# Side-chain substitutions in a minibinder against a DUF4174 protein

The target is a DUF4174 domain-containing protein from Rhodospirillales: MSSFVTSNEVLALDLSEYRWKNRVIISFISESGYSEAHQLSKNRDLALNGWNDRELVFIELGPNNIVMINGLSHNNMNTENLKNYFSADKYDYLAILVGKDGSEKLRSQKAITNEAIFKLIDSMPMRKQEMKNK

The starting design is an 82-residue minibinder: EIEVLEKLKEYLDNAKKFNDESVEEIAKIFLRDVKKANKKKRKEIGFLTINILKTLAIQSGRPEKQKEYKKLIEKISKELDQ

The binder lays its third helix across a target helix bearing Tyr34, Ala37, His38 and Ser41, and across strands bearing Ile29, Met68, Leu72 and Ser73. Its first and fourth helices add flanking contacts. All structures and binding effects here are computed, not measured. Each mutant is made from, and compared with, the best design so far, called the working design. Mutated positions always belong to the binder.

## 1. Glu44Asp, Leu48Tyr, Leu80Glu

Glu44 rests on target Tyr34, Leu48 grazes target Tyr34 and Ile66, and Leu80 lies against target His38. The mutant is predicted to bind far more weakly, with no reliable placement. A shortened acid, added bulk or lost hydrophobic contact could each be responsible.

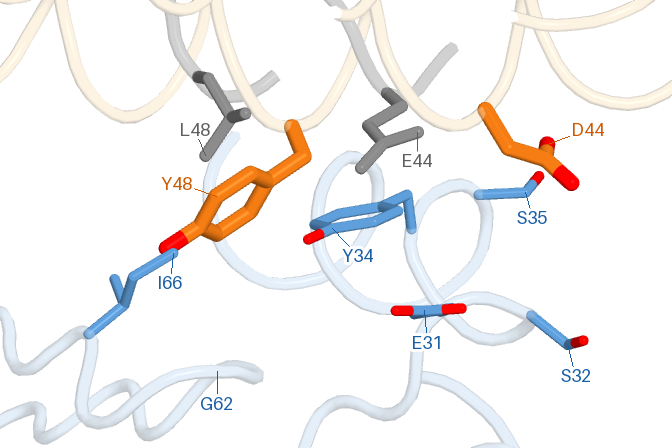
Leu48Tyr and Glu44Asp, overlaid on the earlier pose near target Tyr34 and Ile66, with old side chains gray, new ones orange and target residues blue. Here and below, any dashes link polar atoms that lie close in one sampled model; some don't hold up in repeat predictions, and the text doesn't count them.

## 2. Glu1Met, Asn51Lys, Lys67Glu

Asn51 touches target Met68, while Glu1 and Lys67 have no stable contacts. The modelled interaction gets stronger, and this becomes the working design. Lys51 keeps the Met68 contact and adds a hydrogen bond to target Ser41 and a salt bridge to target Glu60. Its reach and charge probably explain the gain, since the other two positions stay off the interface.

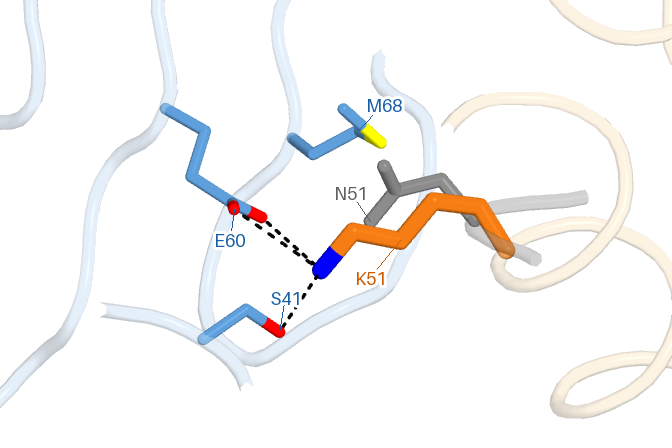
Asn51Lys with target Ser41, Glu60 and Met68.

## 3. Leu12Val, Asn14Asp, Lys40Arg

Leu12 hydrogen-bonds through its backbone to target Ser73, Asn14 has no steady partner, and Lys40 meets target Glu31 and Ser32. By the model, this mutant is much less likely to bind. No dependable pose emerges, so contacts cannot explain why such conservative changes cost so much.

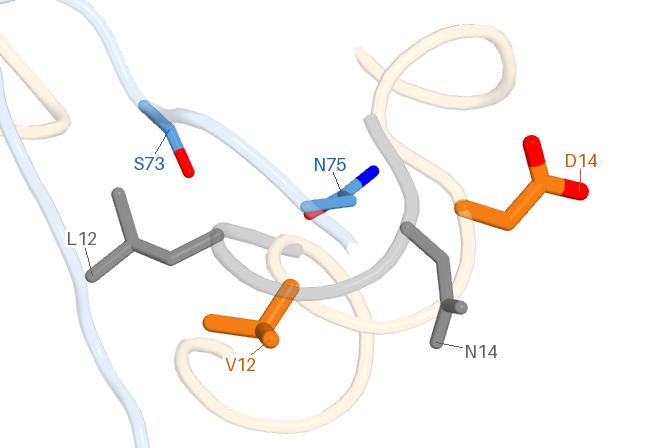
Leu12Val and Asn14Asp, overlaid on the earlier pose near target Ser73 and Asn75.

## 4. Leu12Ile, Phe47Leu, Lys51Ser

Leu12 adjoins target Ser73, Phe47 nestles among target Ile29, Tyr34, Ala37, His38 and Met68, and Lys51 pairs with target Glu60. The combination is predicted to be strongly deleterious, leaving the pose uncertain. Leucine may underfill the ring's pocket, and serine is too short and uncharged to replace lysine.

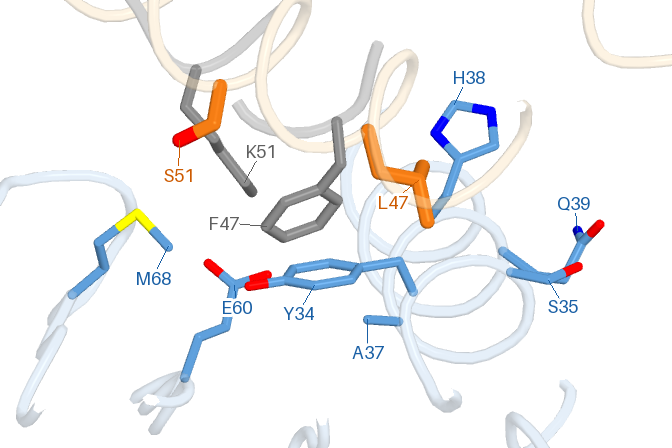
Phe47Leu and Lys51Ser, overlaid on the earlier pose near target Tyr34, His38 and Glu60.

## 5. Lys51Asn, Thr55Ala, Arg62Lys

Lys51 bonds to target Ser41 and Glu60, Thr55 only brushes target Gly71, and Arg62 makes no lasting contact. Predicted binding is far weaker, without a trustworthy pose. Reverting position 51 forfeits the salt bridge, but the starting design docks with asparagine, so losing the hydroxyl at 55 may also matter.

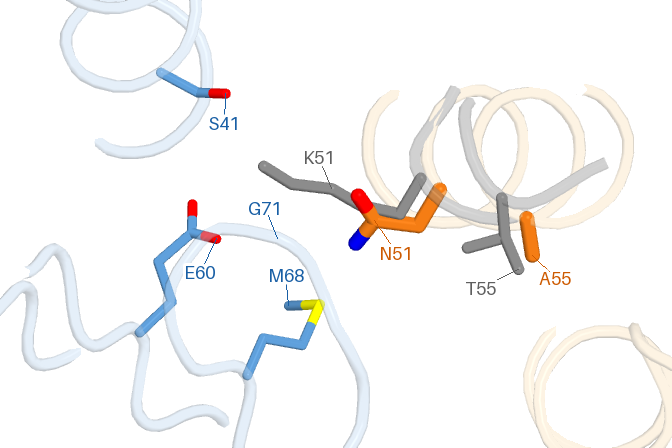
Lys51Asn and Thr55Ala, overlaid on the earlier pose near target Glu60 and Gly71.

## 6. Lys43Glu, Phe47Tyr, Ile50Val

Lys43 leans on target Ser35, Phe47 fills the pocket beside target Tyr34, and Ile50 skims target His38. The mutant is predicted to bind more weakly. Tyr47 gains a hydrogen bond to target Glu60 but leaves target Met68, positions 43 and 50 withdraw, and the fourth helix releases target His38. These losses apparently outweigh the new bond.

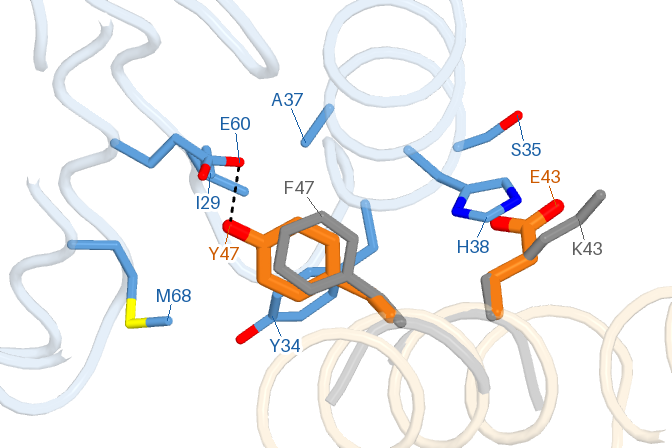
Phe47Tyr and Lys43Glu with target Tyr34, Ser35, Glu60 and Met68.

## 7. Leu12Ile, Lys43Gln, Lys51Trp

Leu12 and Lys43 contact target Ser73 and Ser35 respectively, and Lys51 holds target Ser41, Glu60 and Met68. Together the mutations are predicted to be neutral, and the working design stays. Trp51 spreads over target Ile66, Val67, Met68 and Ser73, while Ile12 meets target Ile66. Hydrophobic packing seems to compensate for the missing salt bridge.

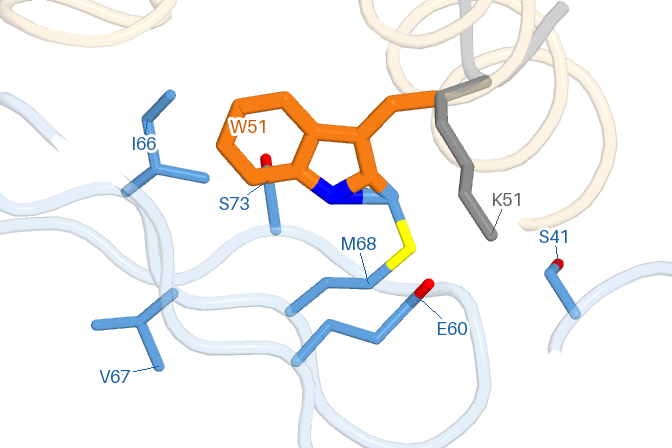
Lys51Trp with target Glu60, Ile66, Val67, Met68 and Ser73.

## 8. Leu12Met, Lys43Asp, Glu44Asp

Leu12 sits by target Ser73, Lys43 touches target Ser35, and Glu44 hydrogen-bonds to target Tyr34. The modelled interaction gets much weaker, and no clear pose remains. Aspartate may fall short of Tyr34, and two adjacent aspartates could destabilize the helix.

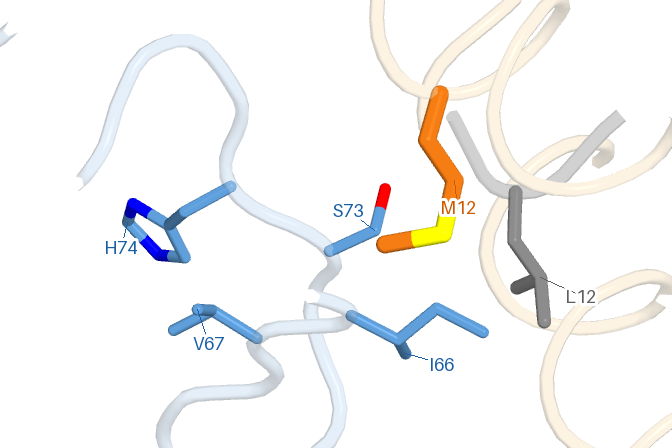
Leu12Met with target Ile66, Ser73 and His74.

## 9. Ala15Glu, Glu44Asp, Leu80Ile

Ala15 scarcely reaches target Asn75, Glu44 bonds to target Tyr34, and Leu80 covers target His38. Binding is far less likely, by the model, which cannot place the binder reliably. Asp44 recurs from mutants 1 and 8, making it the leading suspect, although it is never tested alone.

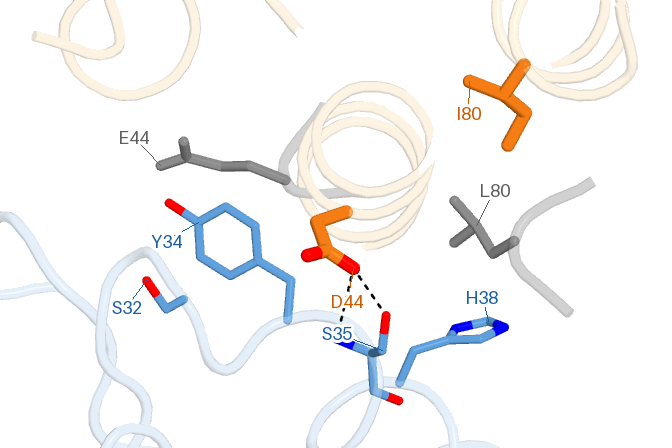
Glu44Asp and Leu80Ile with target Tyr34 and His38.

## 10. Ile2Asn, Phe47Trp, Lys51Arg

Ile2 has no steady contact, Phe47 occupies the pocket by target Tyr34, and Lys51 pairs with target Glu60. Predicted binding is essentially unchanged, so the mutations are not kept. Arg51 reproduces lysine's contacts, and Trp47 packs against target Ile29, Tyr34, Glu60 and Ile66. A larger ring and another long cation appear to be tolerated.

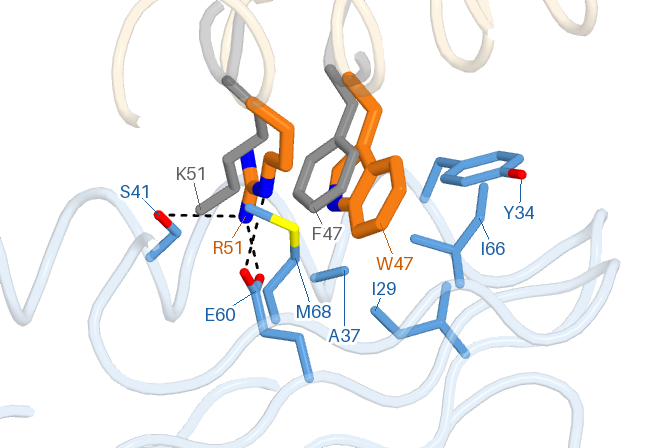
Phe47Trp and Lys51Arg with target Ile29, Tyr34, Glu60 and Ile66.

## 11. Glu44Met, Phe47Tyr, Thr55Ser

Glu44 bonds to target Tyr34, Phe47 lies in the neighbouring pocket, and Thr55 grazes target Gly71. The mutant is predicted to bind far more tightly and becomes the working design.

The pose shifts. Met44 packs against target Glu31 and Pro63, and Tyr47 hydrogen-bonds to target Glu60 and the backbone of target Ala37. Ser55 settles against target Leu72 and bonds to the backbone of target Ser73, while the binder's N-terminal end engages target Asn64 and Ile66. Removing an acid near target Glu31 and trimming position 55 may allow this fit. Tyr47 also appears in mutant 6, so any benefit from it seems to depend on context.

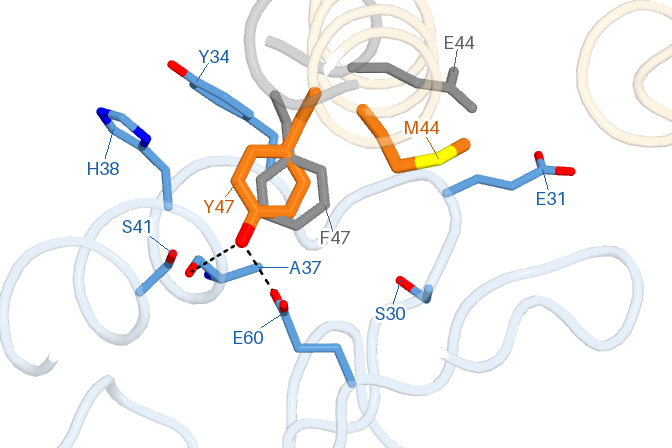
Phe47Tyr and Glu44Met with target Glu31, Tyr34, Ala37 and Glu60.

## 12. Met1Tyr, Leu12Arg, Ser55Gln

Met1 brushes target Asn64, Leu12 rests on target Ser73 and Asn75, and Ser55 fits against target Leu72 and Ser73. These changes are predicted to be severely deleterious, with no settled pose. Longer side chains at 12 and 55 may crowd the target strand.

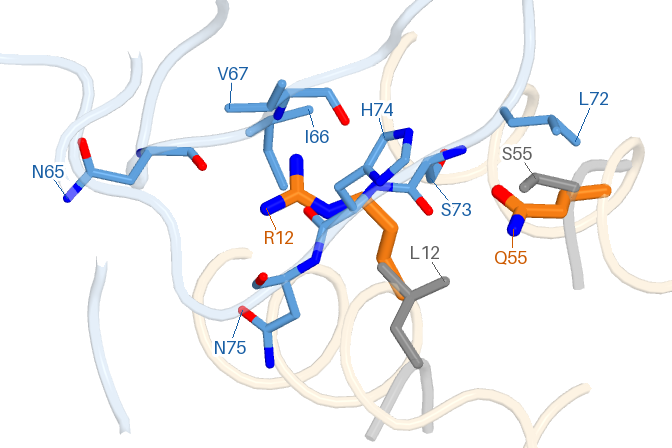
Leu12Arg and Ser55Gln, overlaid on the earlier pose near target Leu72, Ser73 and Asn75.

## 13. Leu12His, Lys40Tyr, Lys43Met

Leu12 contacts target Ser73 and Asn75, Lys40 target Ser32, and Lys43 target Tyr34. The modelled interaction weakens sharply. Met43 retains its contact, but Tyr40 only skims target Glu31, and His12 engages target Ser73 and His74. Binder Lys9 and Asp13 lose bonds to target Asn75 and Asn76 respectively, suggesting that the first helix is disturbed.

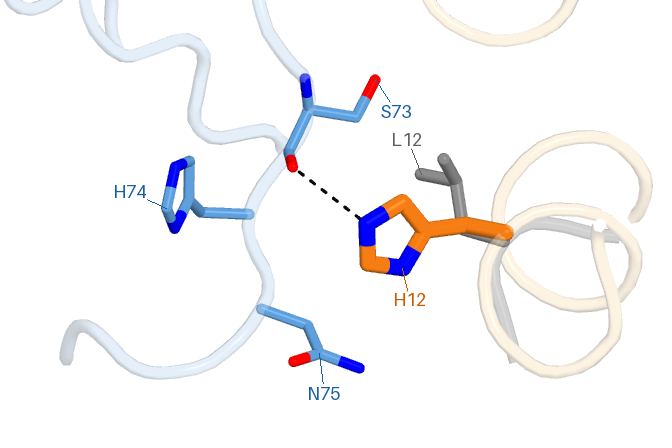
Leu12His with target Ser73, His74 and Asn75.

## 14. Asp13His, Met44Tyr, Ser55Met

Asp13 hydrogen-bonds to target Asn75 and Asn76, Met44 touches target Glu31 and Pro63, and Ser55 bonds to the target backbone at Ser73. The mutant is predicted to bind much more weakly. Tyr44 and Met55 touch more of the target, but the hydrogen bonds at 13 and 55 vanish, and binder Lys9 releases target Asn75. Extra bulk seems a poor substitute for these polar contacts.

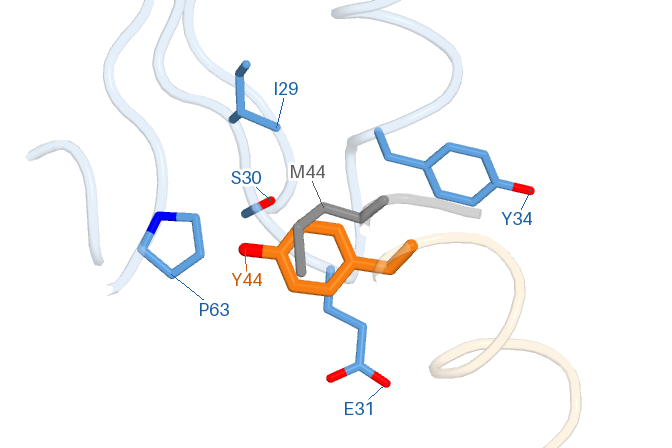
Met44Tyr with target Ser30, Glu31, Tyr34 and Pro63.

## 15. Asp13Glu, Lys40Ala, Tyr47Glu

Asp13 bonds to target Asn75 and Asn76, Lys40 touches target Ser32, and Tyr47 lies between target Tyr34 and Glu60. The model finds binding much less likely and offers no credible pose. Glu47 is a plausible cause, replacing the ring with a negative charge near target Glu60.

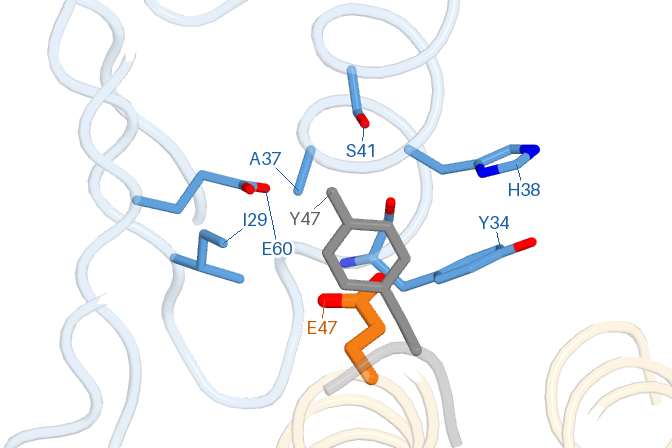
Tyr47Glu, overlaid on the earlier pose near target Tyr34, Ala37 and Glu60.

## 16. Leu5Phe, Lys43Glu, Met44Phe

Leu5 packs against target Asn64 and Ile66, Lys43 against target Tyr34, and Met44 against target Glu31 and Pro63. Weaker binding is predicted. Both new rings broaden their contacts, and Glu43 bonds to target Tyr34. However, binder Lys41 loses its salt bridge to target Glu31, and Tyr47 its bond to target Ala37, perhaps because the rings displace their neighbours.

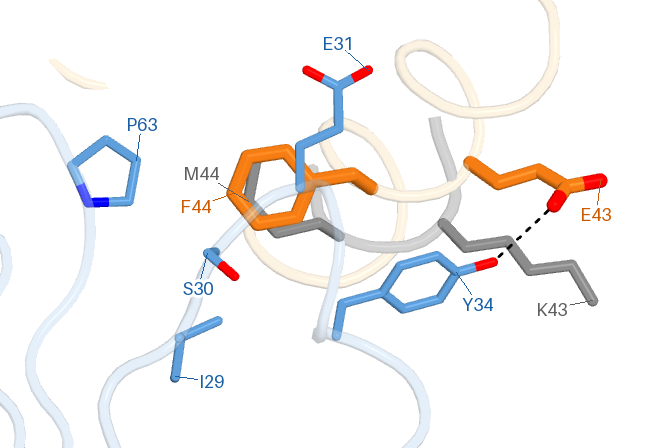
Met44Phe and Lys43Glu with target Glu31, Tyr34 and Pro63.

## 17. Leu5Tyr, Tyr47Val, Ser55Val

Leu5 meets target Asn64 and Ile66, Tyr47 bonds to target Ala37 and Glu60, and Ser55 to target Ser73. The set is predicted to be highly deleterious, and the pose is unresolved. The valines remove both hydroxyls and the central ring, which probably accounts for much of the loss.

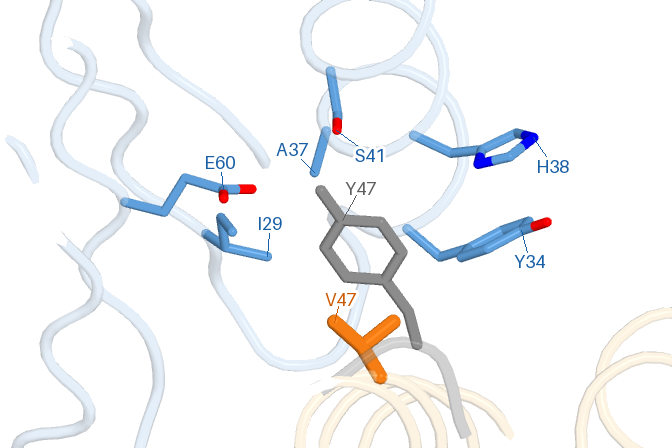
Tyr47Val, overlaid on the earlier pose near target Tyr34, His38 and Glu60.

## 18. Ile2Arg, Lys41Ser, Met44Leu

Ile2 contacts target Pro63 and Asn64, Lys41 forms a salt bridge with target Glu31, and Met44 lies on target Glu31 and Pro63. The modelled interaction becomes far weaker. Ser41 of the binder loses contact, Arg2 takes over the salt bridge, and Leu44 adds packing on target Tyr34. Binder Ile2's bond to target Asn64 disappears along with those from Glu6 and Lys9, which may explain the decline.

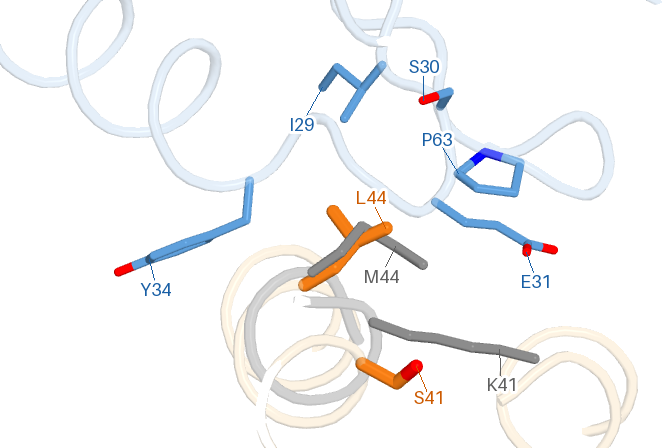
Met44Leu and Lys41Ser with target Glu31, Tyr34 and Pro63.

## What the target wants from a binder

The best design is mutant 11, which combines Glu1Met, Asn51Lys and Lys67Glu with Glu44Met, Phe47Tyr and Thr55Ser. It has a confidently modelled interface and is predicted to bind far more tightly than the starting design.

Its sequence is: MIEVLEKLKEYLDNAKKFNDESVEEIAKIFLRDVKKANKKKRKMIGYLTIKILKSLAIQSGRPEKQEEYKKLIEKISKELDQ

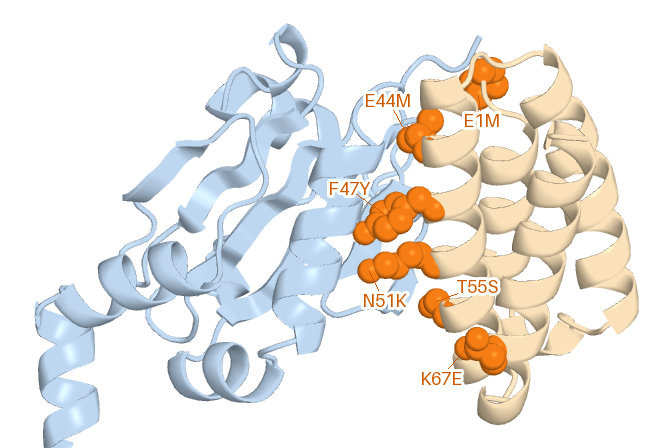
The final complex, with the target pale blue, the binder pale orange and side chains that differ from the start as orange spheres.

Because mutations always arrive together, each positional preference is an inference. On the third helix, the predictions favor an aromatic ring at 47, against target Tyr34, Ala37 and His38, with tyrosine also reaching target Glu60. Position 51 suits a long cation paired with that glutamate, though tryptophan appears to compensate through packing. Flexible methionine at 44 fits target Glu31 and Pro63, and a small hydroxyl at 55 fits the target backbone at Ser73.

The predictions also favor keeping binder Lys41 beside target Glu31, and preserving the contacts of Ile2, Leu5, Glu6, Lys9, Leu12 and Asp13 with target Asn64, Ile66, Asn75 and Asn76. They disfavor designs with aspartate or a ring at 44, a non-aromatic residue at 47, an acid at 43, or a long or nonpolar side chain at 55, and those that gain packing at the expense of this hydrogen-bond network.